Fitting a helical minibinder to a phage-related protein

How do you cover a greasy patch of protein without stranding the polar groups around it? The site considered here, on a phage-related protein, mixes hydrophobic side chains with charged residues and loops of exposed backbone. A binder has to match that uneven shape while making up for the water it displaces.

The target sequence: MNEGESMQVQMPKVTIKSDVAMRTVTTKQGTQMPIYSQRAELESEKMRMEIEVIVDGLQQGYSVGAVKFWDVVSDLVPGRFGIDLSRKKTLVDANVSGSSRSLPSPAPASSSKGS

The starting design, a 63-residue minibinder that meets the target with two helices: NRREYLRQKEALEAGMRQYGEPIHAMLRSGGAPRQVILGYLHEYLYYYMMKKRLREQYDAAQE

Predicted complex (target, then binder):
């Protein structure tokens, strides 16, 4: 079945590499705001690179070494280049995409609900 | 330096446009296979992430 490279869509893998770090940024109003983040490695068929994962606080980080998957489709928004991605990444625990039903998704006709 | 940063940023934005505009068109038409959309999305994501990293590296160098 798998002839050559797999064409199955997989969510990019995100491996957490560091504890949560905090930095401050200054807003346009001059207010300082904390940004909490962790270093992580993003891996997909197209790339492997270090990224920053934004989290809500020091106690809201992922465990170092945790393997998550980025649900990129859930983060799509309209944008300057046709589409854009939400700043916060939707990370899930497994590449099952929460589709525990194991049914193949309905045919693409289910998109008729959205269009 | 700043000139090189801007040049690299513009190149990355060109890649984002090259792959992002077709995604938008395919979504608007509603007819493209999901695997095709996601293939373009993976290409778009590469440039998106490179641009974000470039910006962060440049901003860090300015502090």
């Amino acid at each position: 079945m798998n002839e050559g490279e797999s064409m199955q869509v997989q969510m990019p893998k995100v491996t957490i590499k560091s504890d949560v770090a905090m930095r401050t940024v200054t807003t346009k109003q001059g207010t300082q705001m904390p940004i909490y983040s962790q270093r992580a490695e993003l891996e997909s068929e197209k790339m492997r690179m270090e990224i920053e994962v934004i989290v809500d606080g020091l106690q809201q980080g992922y465990s170092v070494g945790a393997v998550k998957f980025w649900d990129v489709v859930s983060d799509l928004v309209p944008g300057r280049f046709g589409i854009d991605l939400s700043r916060k990444k939707t990370l899930v625990d497994a590449n099952v995409s929460g589709s525990s039903r194991s049914l193949p998704s309905p045919a693409p006709a289910s998109s008729s609900k959205g269009s | 330096n700043r000139r090189e940063y801007l040049r690299q940023k513009e190149a990355l934005e060109a890649g984002m446009r090259q792959y992002g505009e077709p995604i938008h068109a395919m979504l608007r038409s509603g007819g493209a296979p999901r695997q095709v959309i996601l293939g373009y999305l993976h290409e778009y994501l590469y440039y998106y992430m490179m641009k974000k990293r470039l910006r962060e590296q440049y901003d860090a160098a300015q502090e």

All structures and binding outcomes here come from computer prediction, not from measurement. Each mutant is compared with the parent sequence, meaning the best design up to that point.

The first mutant carries p.Leu41Tyr, in the binder's second helix, and the predicted effect is reduced target engagement. Leu41 nestles against the target's Val72, Val73 and Leu76, whereas the tyrosine version finds no reliable binding position. A long, rigid ring is probably too much for this space, so leucine stays.

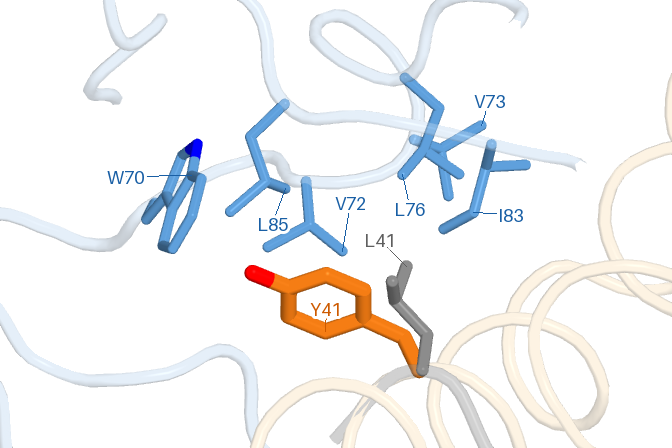
The p.Leu41Tyr mutation, with the old side chain in gray, the new one in orange, and target residues including Val72, Val73 and Leu76 in blue. The close-ups each come from a single predicted structure, whose polar contacts are dashed; the discussion ignores those that don't recur across predictions.

Together, the p.His24Leu, p.Leu38Thr and p.Glu56Asp mutations leave predicted affinity about the same. In the first helix, Leu24 rests on target Gly82 just as histidine does. In the second, Thr38 trades leucine's contact with target Val9 for one with Gln10, and position 56 has no lasting contact either way. The set is tolerated but not kept.

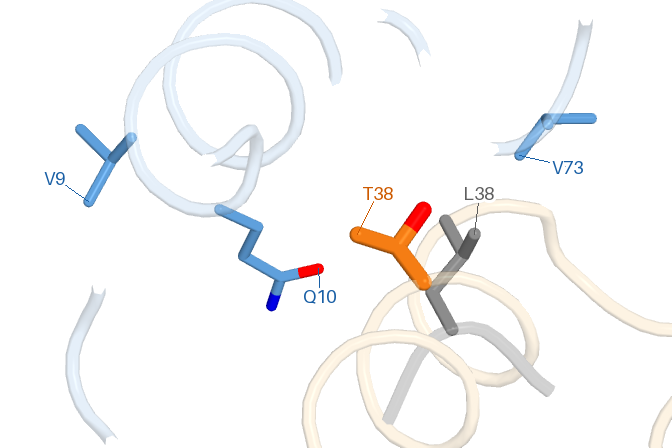
The p.Leu38Thr mutation beside target Val9, Gln10 and Val73.

Once p.Gln35Asn is made in the second helix, the modelled interaction is preserved. The shorter amide gives up a hydrogen bond to the backbone of target Val9. Binder His42 also loses its bond to the target's Gln10 backbone, and binder Met49 leaves target Trp70. Those hydrogen bonds may be worth little, perhaps because water can replace them. The parent sequence stands.

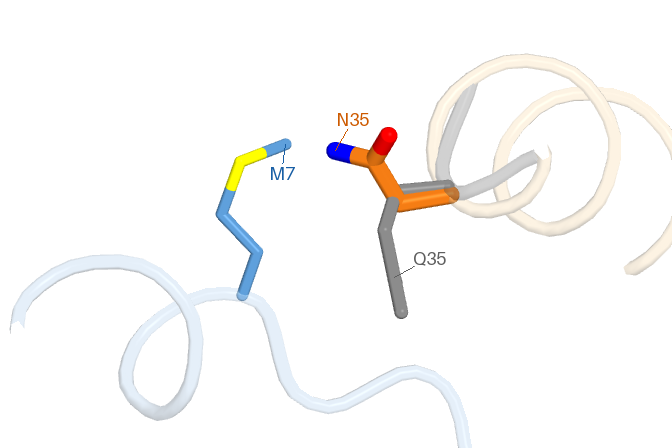
The p.Gln35Asn mutation and target Met7, with the old binder laid onto the new pose.

Put simply, p.Tyr44Val is expected to make this binder stick less tightly. From the second helix, Tyr44 lies against target Ile83 and Leu85 and hydrogen bonds to the Ile83 backbone. With valine, the binder cannot be placed with confidence. Being hydrophobic seems insufficient here, since a short, branched side chain lacks the ring's reach.

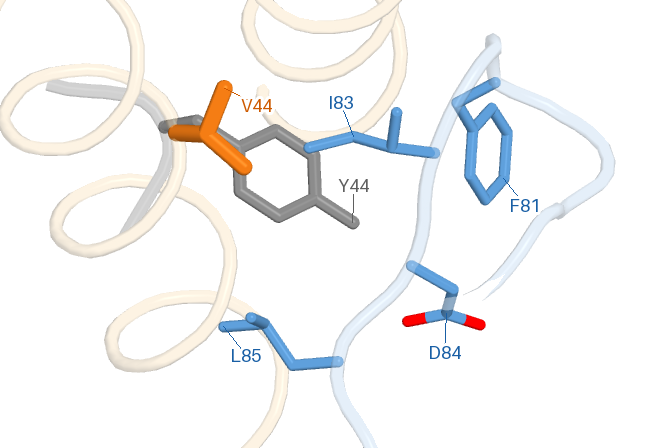
The p.Tyr44Val mutation among target Phe81, Ile83, Asp84 and Leu85.

The computed effect of p.Glu43Gln, p.Tyr44Lys and p.Met49Tyr is greatly reduced engagement. In the parent sequence, Glu43 forms a salt bridge with target Lys46, Tyr44 covers target Ile83 and Leu85, and Met49 sits against the target's Met47, Met49 and Trp70. The mutant has no dependable bound arrangement. Removing an acid, putting a charge on a greasy surface and replacing a pliable methionine could each contribute.

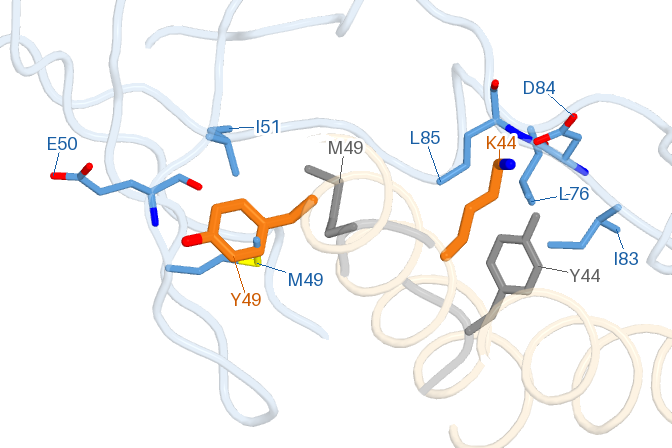
The p.Met49Tyr and p.Tyr44Lys mutations, laid onto the parent's pose, near target Met49, Ile51, Ile83 and Leu85.

The p.Arg17Lys mutation, in the first helix, spares predicted affinity. Both side chains offer a positive charge on a long hydrocarbon stem, and both lean on target Phe81, which may explain the tolerance. Binder Met49 loses touch with target Trp70 at no evident cost. With nothing gained, arginine remains.

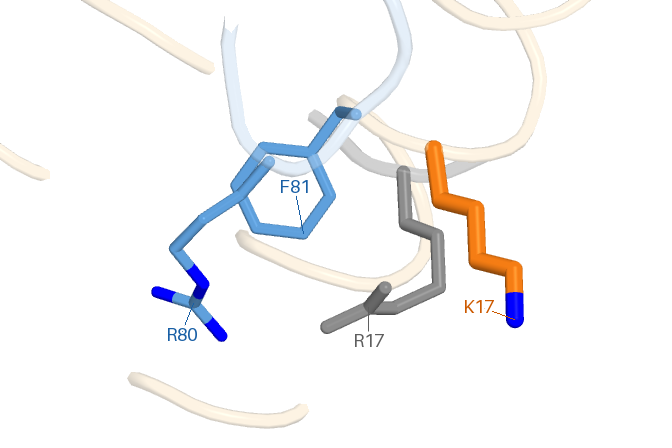
The p.Arg17Lys mutation next to target Arg80 and Phe81.

Once p.His42Leu is made in the second helix, the modelled interaction is greatly strengthened. Histidine hydrogen bonds to the backbone of target Gln10, while leucine settles against the flanking Val9 and Pro12. Binder Ile37 also gains a contact with target Val73. Covering the loop's nonpolar side chains appears to be worth more than bonding to its backbone. This mutant becomes the parent sequence.

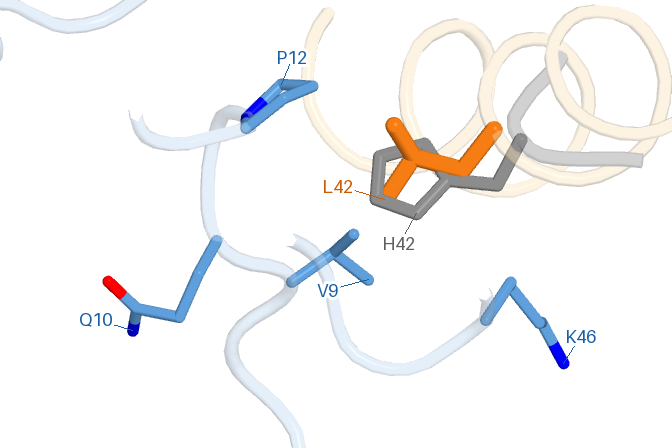
The p.His42Leu mutation with target Val9, Gln10, Pro12 and Lys46.

Combining p.Arg17Tyr, p.Gly20Tyr and p.Arg34Asn is expected to make the binder stick far less tightly. In the second helix, Arg34 forms a salt bridge with target Asp71, lies along Val73 and hydrogen bonds to Ser74, whereas asparagine only grazes Val73. Tyr20 reaches target Gly82 and Ile83, but Tyr17 hardly meets Phe81, and binder Glu13 and His24 lose their hold on the same loop. Either the missing arginine contacts or crowding where glycine sat could be responsible.

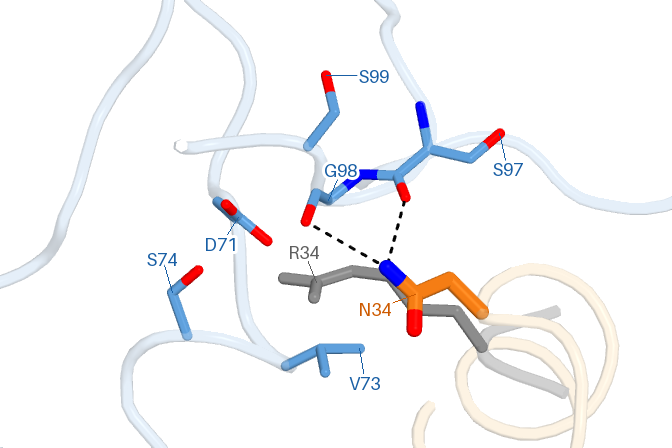
The p.Arg34Asn mutation near target Asp71, Val73 and Ser74.

With p.Tyr44Phe, predicted engagement is comparable to that of the parent sequence. Removing the hydroxyl removes the hydrogen bond to the target's Ile83 backbone, yet the ring still covers Ile83 and Leu85. This suggests that the ring does most of the work. The mutation is not adopted at this step.

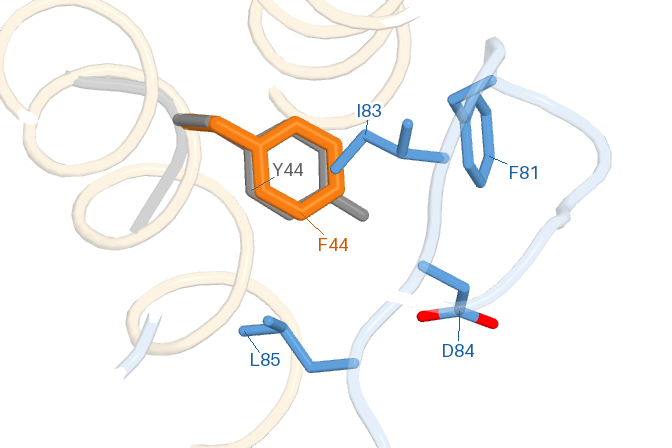
The p.Tyr44Phe mutation beside target Phe81, Ile83, Asp84 and Leu85.

The p.Leu38Gln mutation compromises computed affinity. In the current parent sequence, Leu38 fits among target Val9, Met11 and Val73, but glutamine merely brushes the valines. Binder Gln35 loses its backbone hydrogen bond, and binder Ile37 comes away from target Val73. A polar amide probably suits this hydrophobic cluster poorly, although the smaller threonine is tolerated in the earlier combination.

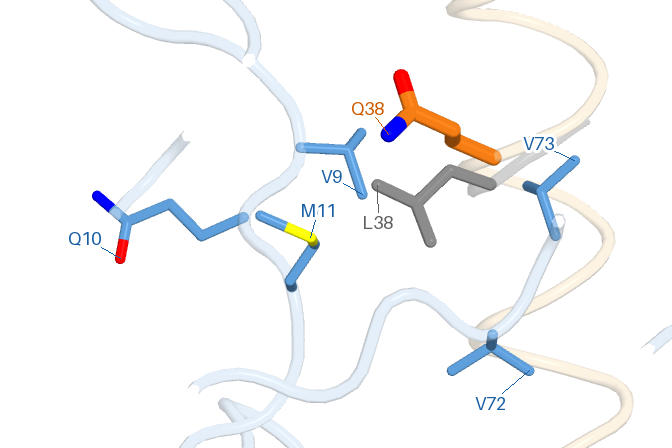
The p.Leu38Gln mutation among target Val9, Met11 and Val73.

Once p.Tyr44Gln is made, the predicted interaction is severely undermined. Glutamine keeps contact with target Ile83 but loses Leu85 and the backbone hydrogen bond. Farther off, binder Glu13 loses its salt bridge to target Arg80, and binder Met49 leaves target Ile51. New contacts, from binder Leu27 to target Leu76 and binder Tyr48 to target Asp84, do not compensate. Again, position 44 seems to need a broad nonpolar face.

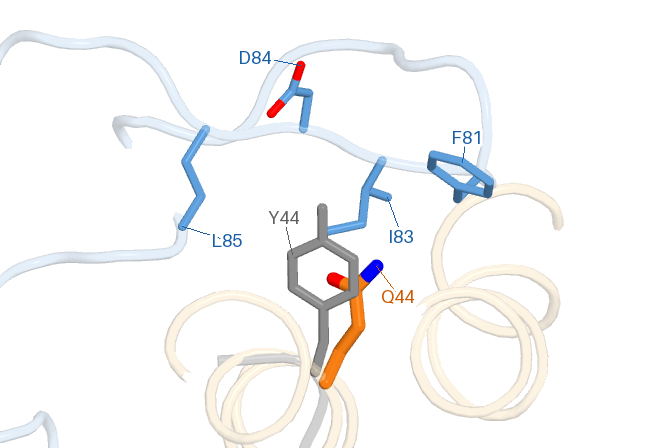
The p.Tyr44Gln mutation with target Phe81, Ile83, Asp84 and Leu85.

In plain terms, p.Gly39Phe, p.Leu42Gln and p.Glu43Gln together loosen the binder's modelled grip. Gln42 abandons target Val9 and Pro12 for Lys46, the uncharged Gln43 cannot keep the salt bridge to that lysine, and Phe39 finds no steady partner. Binder Arg34 and Gln35 lose contacts too. Giving up Leu42 is a plausible cause, but its share cannot be separated from the others.

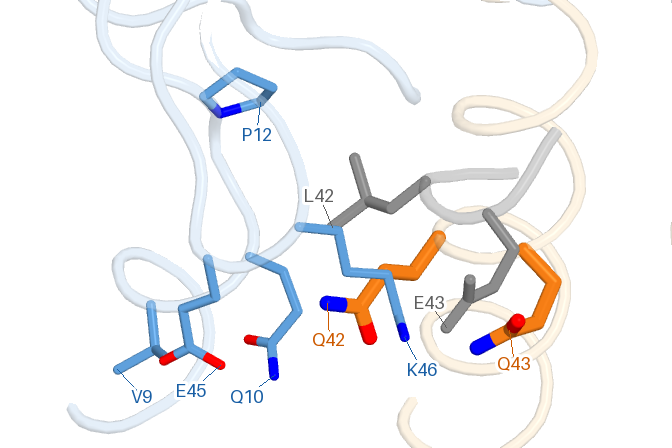
The p.Leu42Gln and p.Glu43Gln mutations near target Val9, Pro12 and Lys46.

The predicted effect of p.Ile23Met, p.Tyr46Gln and p.Tyr48Phe is sharply reduced engagement. In the parent sequence, Ile23 touches target Ile83, Tyr46 lies across target Lys46 and Met47, and Tyr48 meets target Leu85. Losing the ring at position 46 is the largest chemical change, but the mutant yields no trustworthy complex, so its contacts cannot identify the cause.

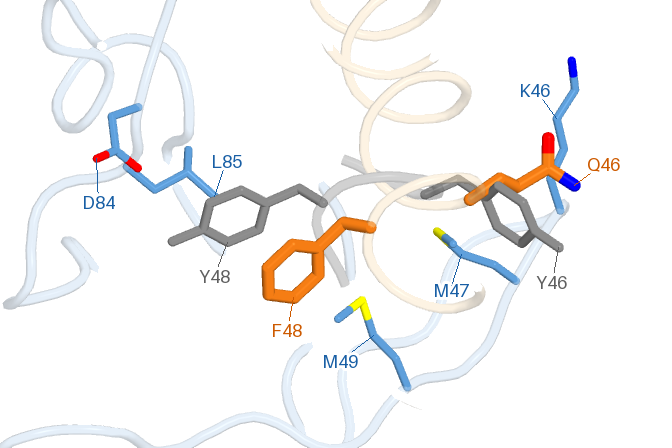
The p.Tyr46Gln and p.Tyr48Phe mutations with target Lys46, Met47 and Leu85.

Together, the p.Tyr44Phe, p.Glu56Arg and p.Glu63Gln mutations boost predicted affinity. Phe44 keeps the ring on target Ile83 and Leu85, Arg56 comes just within reach of target Glu50, and Gln63, at the binder's tail, makes no stable contact. Since p.Tyr44Phe alone changes little, the gain presumably involves the other mutations. A more positive binder might be more attractive to nearby acidic groups, though the contacts do not establish this. All three mutations enter the parent sequence.

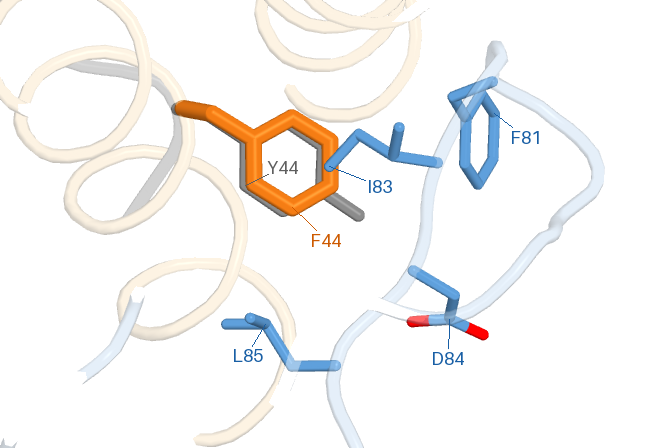
The p.Tyr44Phe mutation in this combination, shown with target Phe81, Ile83, Asp84 and Leu85.

Once p.Glu13Val, p.Gly20Ile and p.Gln35Tyr are made, the modelled interaction is undermined. Val13 loses glutamate's contacts with target Arg80 and Phe81, and Tyr35 only skims target Val9, without the hydrogen bond. Ile20 presses on target Phe81 and Ile83, but binder Arg17 no longer rests on Phe81, binder Glu21 loses its backbone bond there, and binder Phe44 leaves target Leu85. As before, bulk at position 20 may be displacing the target loop, though it is never tested alone.

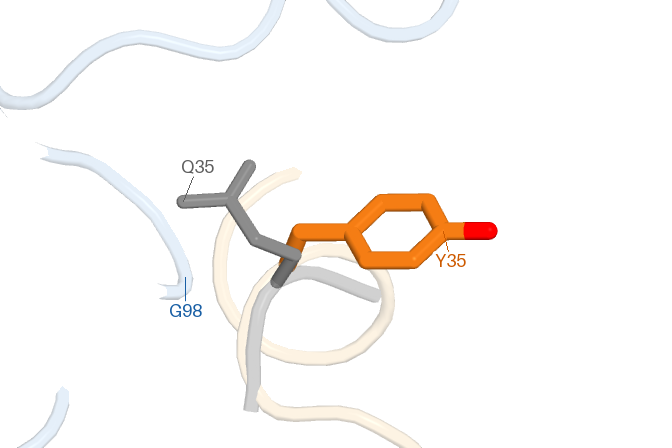
The p.Gln35Tyr mutation and target Gly98, with the old binder laid onto the new pose.

Put simply, p.Leu41Ala is expected to make this binder stick more tightly. Alanine gives up leucine's contacts with target Val72 and Val73 but keeps Leu76. Meanwhile, binder Leu27 reaches target Leu76, and binder Phe44 adds target Asp84. A smaller side chain may let the neighboring surfaces settle together, which would also fit the poor showing of tyrosine here. Alanine is carried forward in the parent sequence.

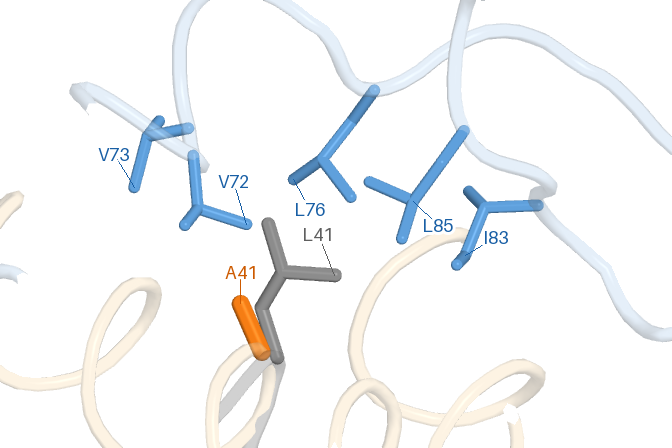
The p.Leu41Ala mutation among target Val72, Val73 and Leu76.

The computed effect of p.Glu21Arg, p.Leu42Glu and p.Tyr48His is much reduced engagement. Arg21 keeps the backbone-to-backbone hydrogen bond with target Phe81, and His48 still meets target Leu85. Glu42 holds target Pro12 but loses Val9, while binder Ala41 slips off target Leu76. Burying a carboxylate against a nonpolar loop is costly, making position 42 a reasonable suspect, although the other mutations may contribute.

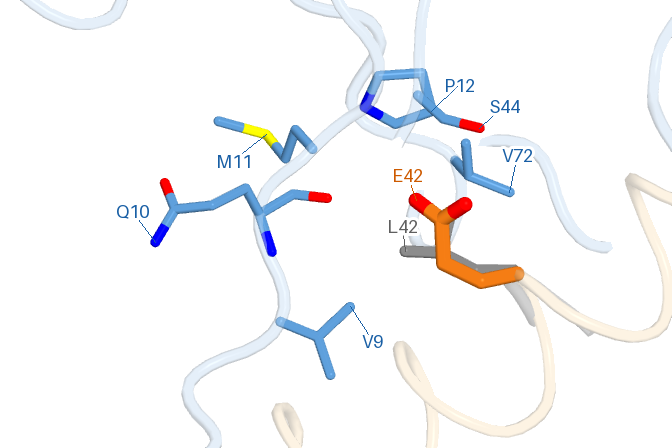
The p.Leu42Glu mutation beside target Val9, Gln10, Met11 and Pro12.

The p.Arg53Glu mutation, in the second helix, spares predicted affinity. Arginine only grazes target Met49, and glutamate has no steady contact, while binder Met50 picks up that same target methionine. This position appears peripheral enough to accept a charge reversal. The parent sequence is retained.

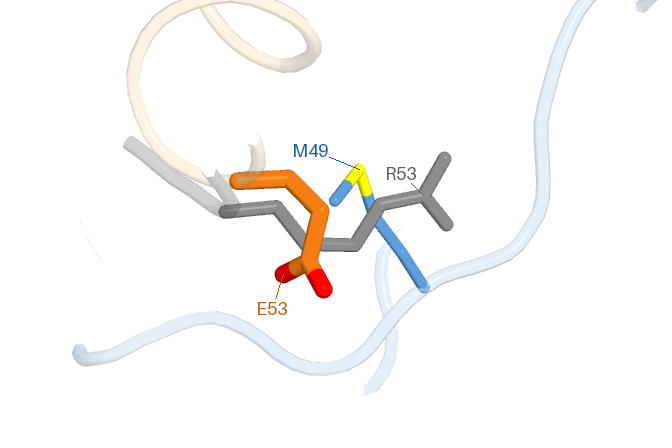
The p.Arg53Glu mutation near target Met49.

The best design overall carries p.Leu41Ala, p.His42Leu, p.Tyr44Phe, p.Glu56Arg and p.Glu63Gln. It is predicted to bind far better than the starting design, and its interface is modelled with confidence.

Its sequence: NRREYLRQKEALEAGMRQYGEPIHAMLRSGGAPRQVILGYALEFLYYYMMKKRLRRQYDAAQQ

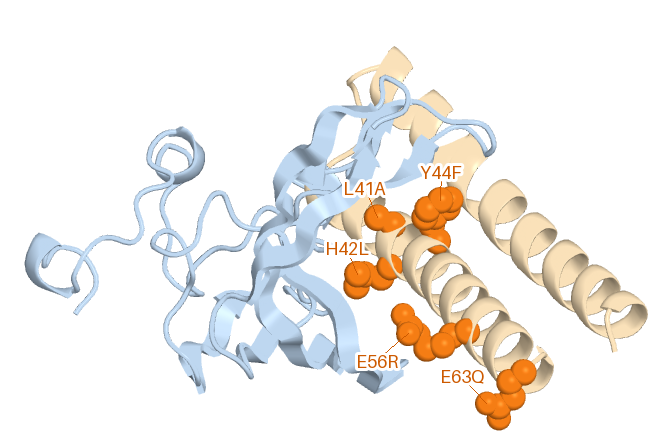
The whole final complex, with the target in pale blue, the binder in pale orange, and side chains that differ from the start as orange spheres.

For this target, the predictions favor a hydrophobic face on the binder's second helix, with each side chain sized to its place. The clearest preferences are for leucine at position 42 against target Val9 and Pro12, an aromatic ring at 44 over target Ile83 and Leu85, and a small alanine at 41 beside target Leu76. Leucine also suits position 38. Binder Leu45 and Met49 extend this face across target Met47 and Trp70, though neither is tested alone.

Around that core, the favored models cradle target Phe81 with the first helix and keep salt bridges from binder Glu13, Arg34 and Glu43 to target Arg80, Asp71 and Lys46, respectively. Support for those pairs, and for binder Gly20 and Tyr46, is less direct because they are only mutated in combinations. Side-chain hydrogen bonds to the target backbone look dispensable by comparison. The predictions argue against a bulky ring at binder position 41, a short or strongly polar replacement for the ring at 44, glutamine at 38, and polar or charged side chains at 42.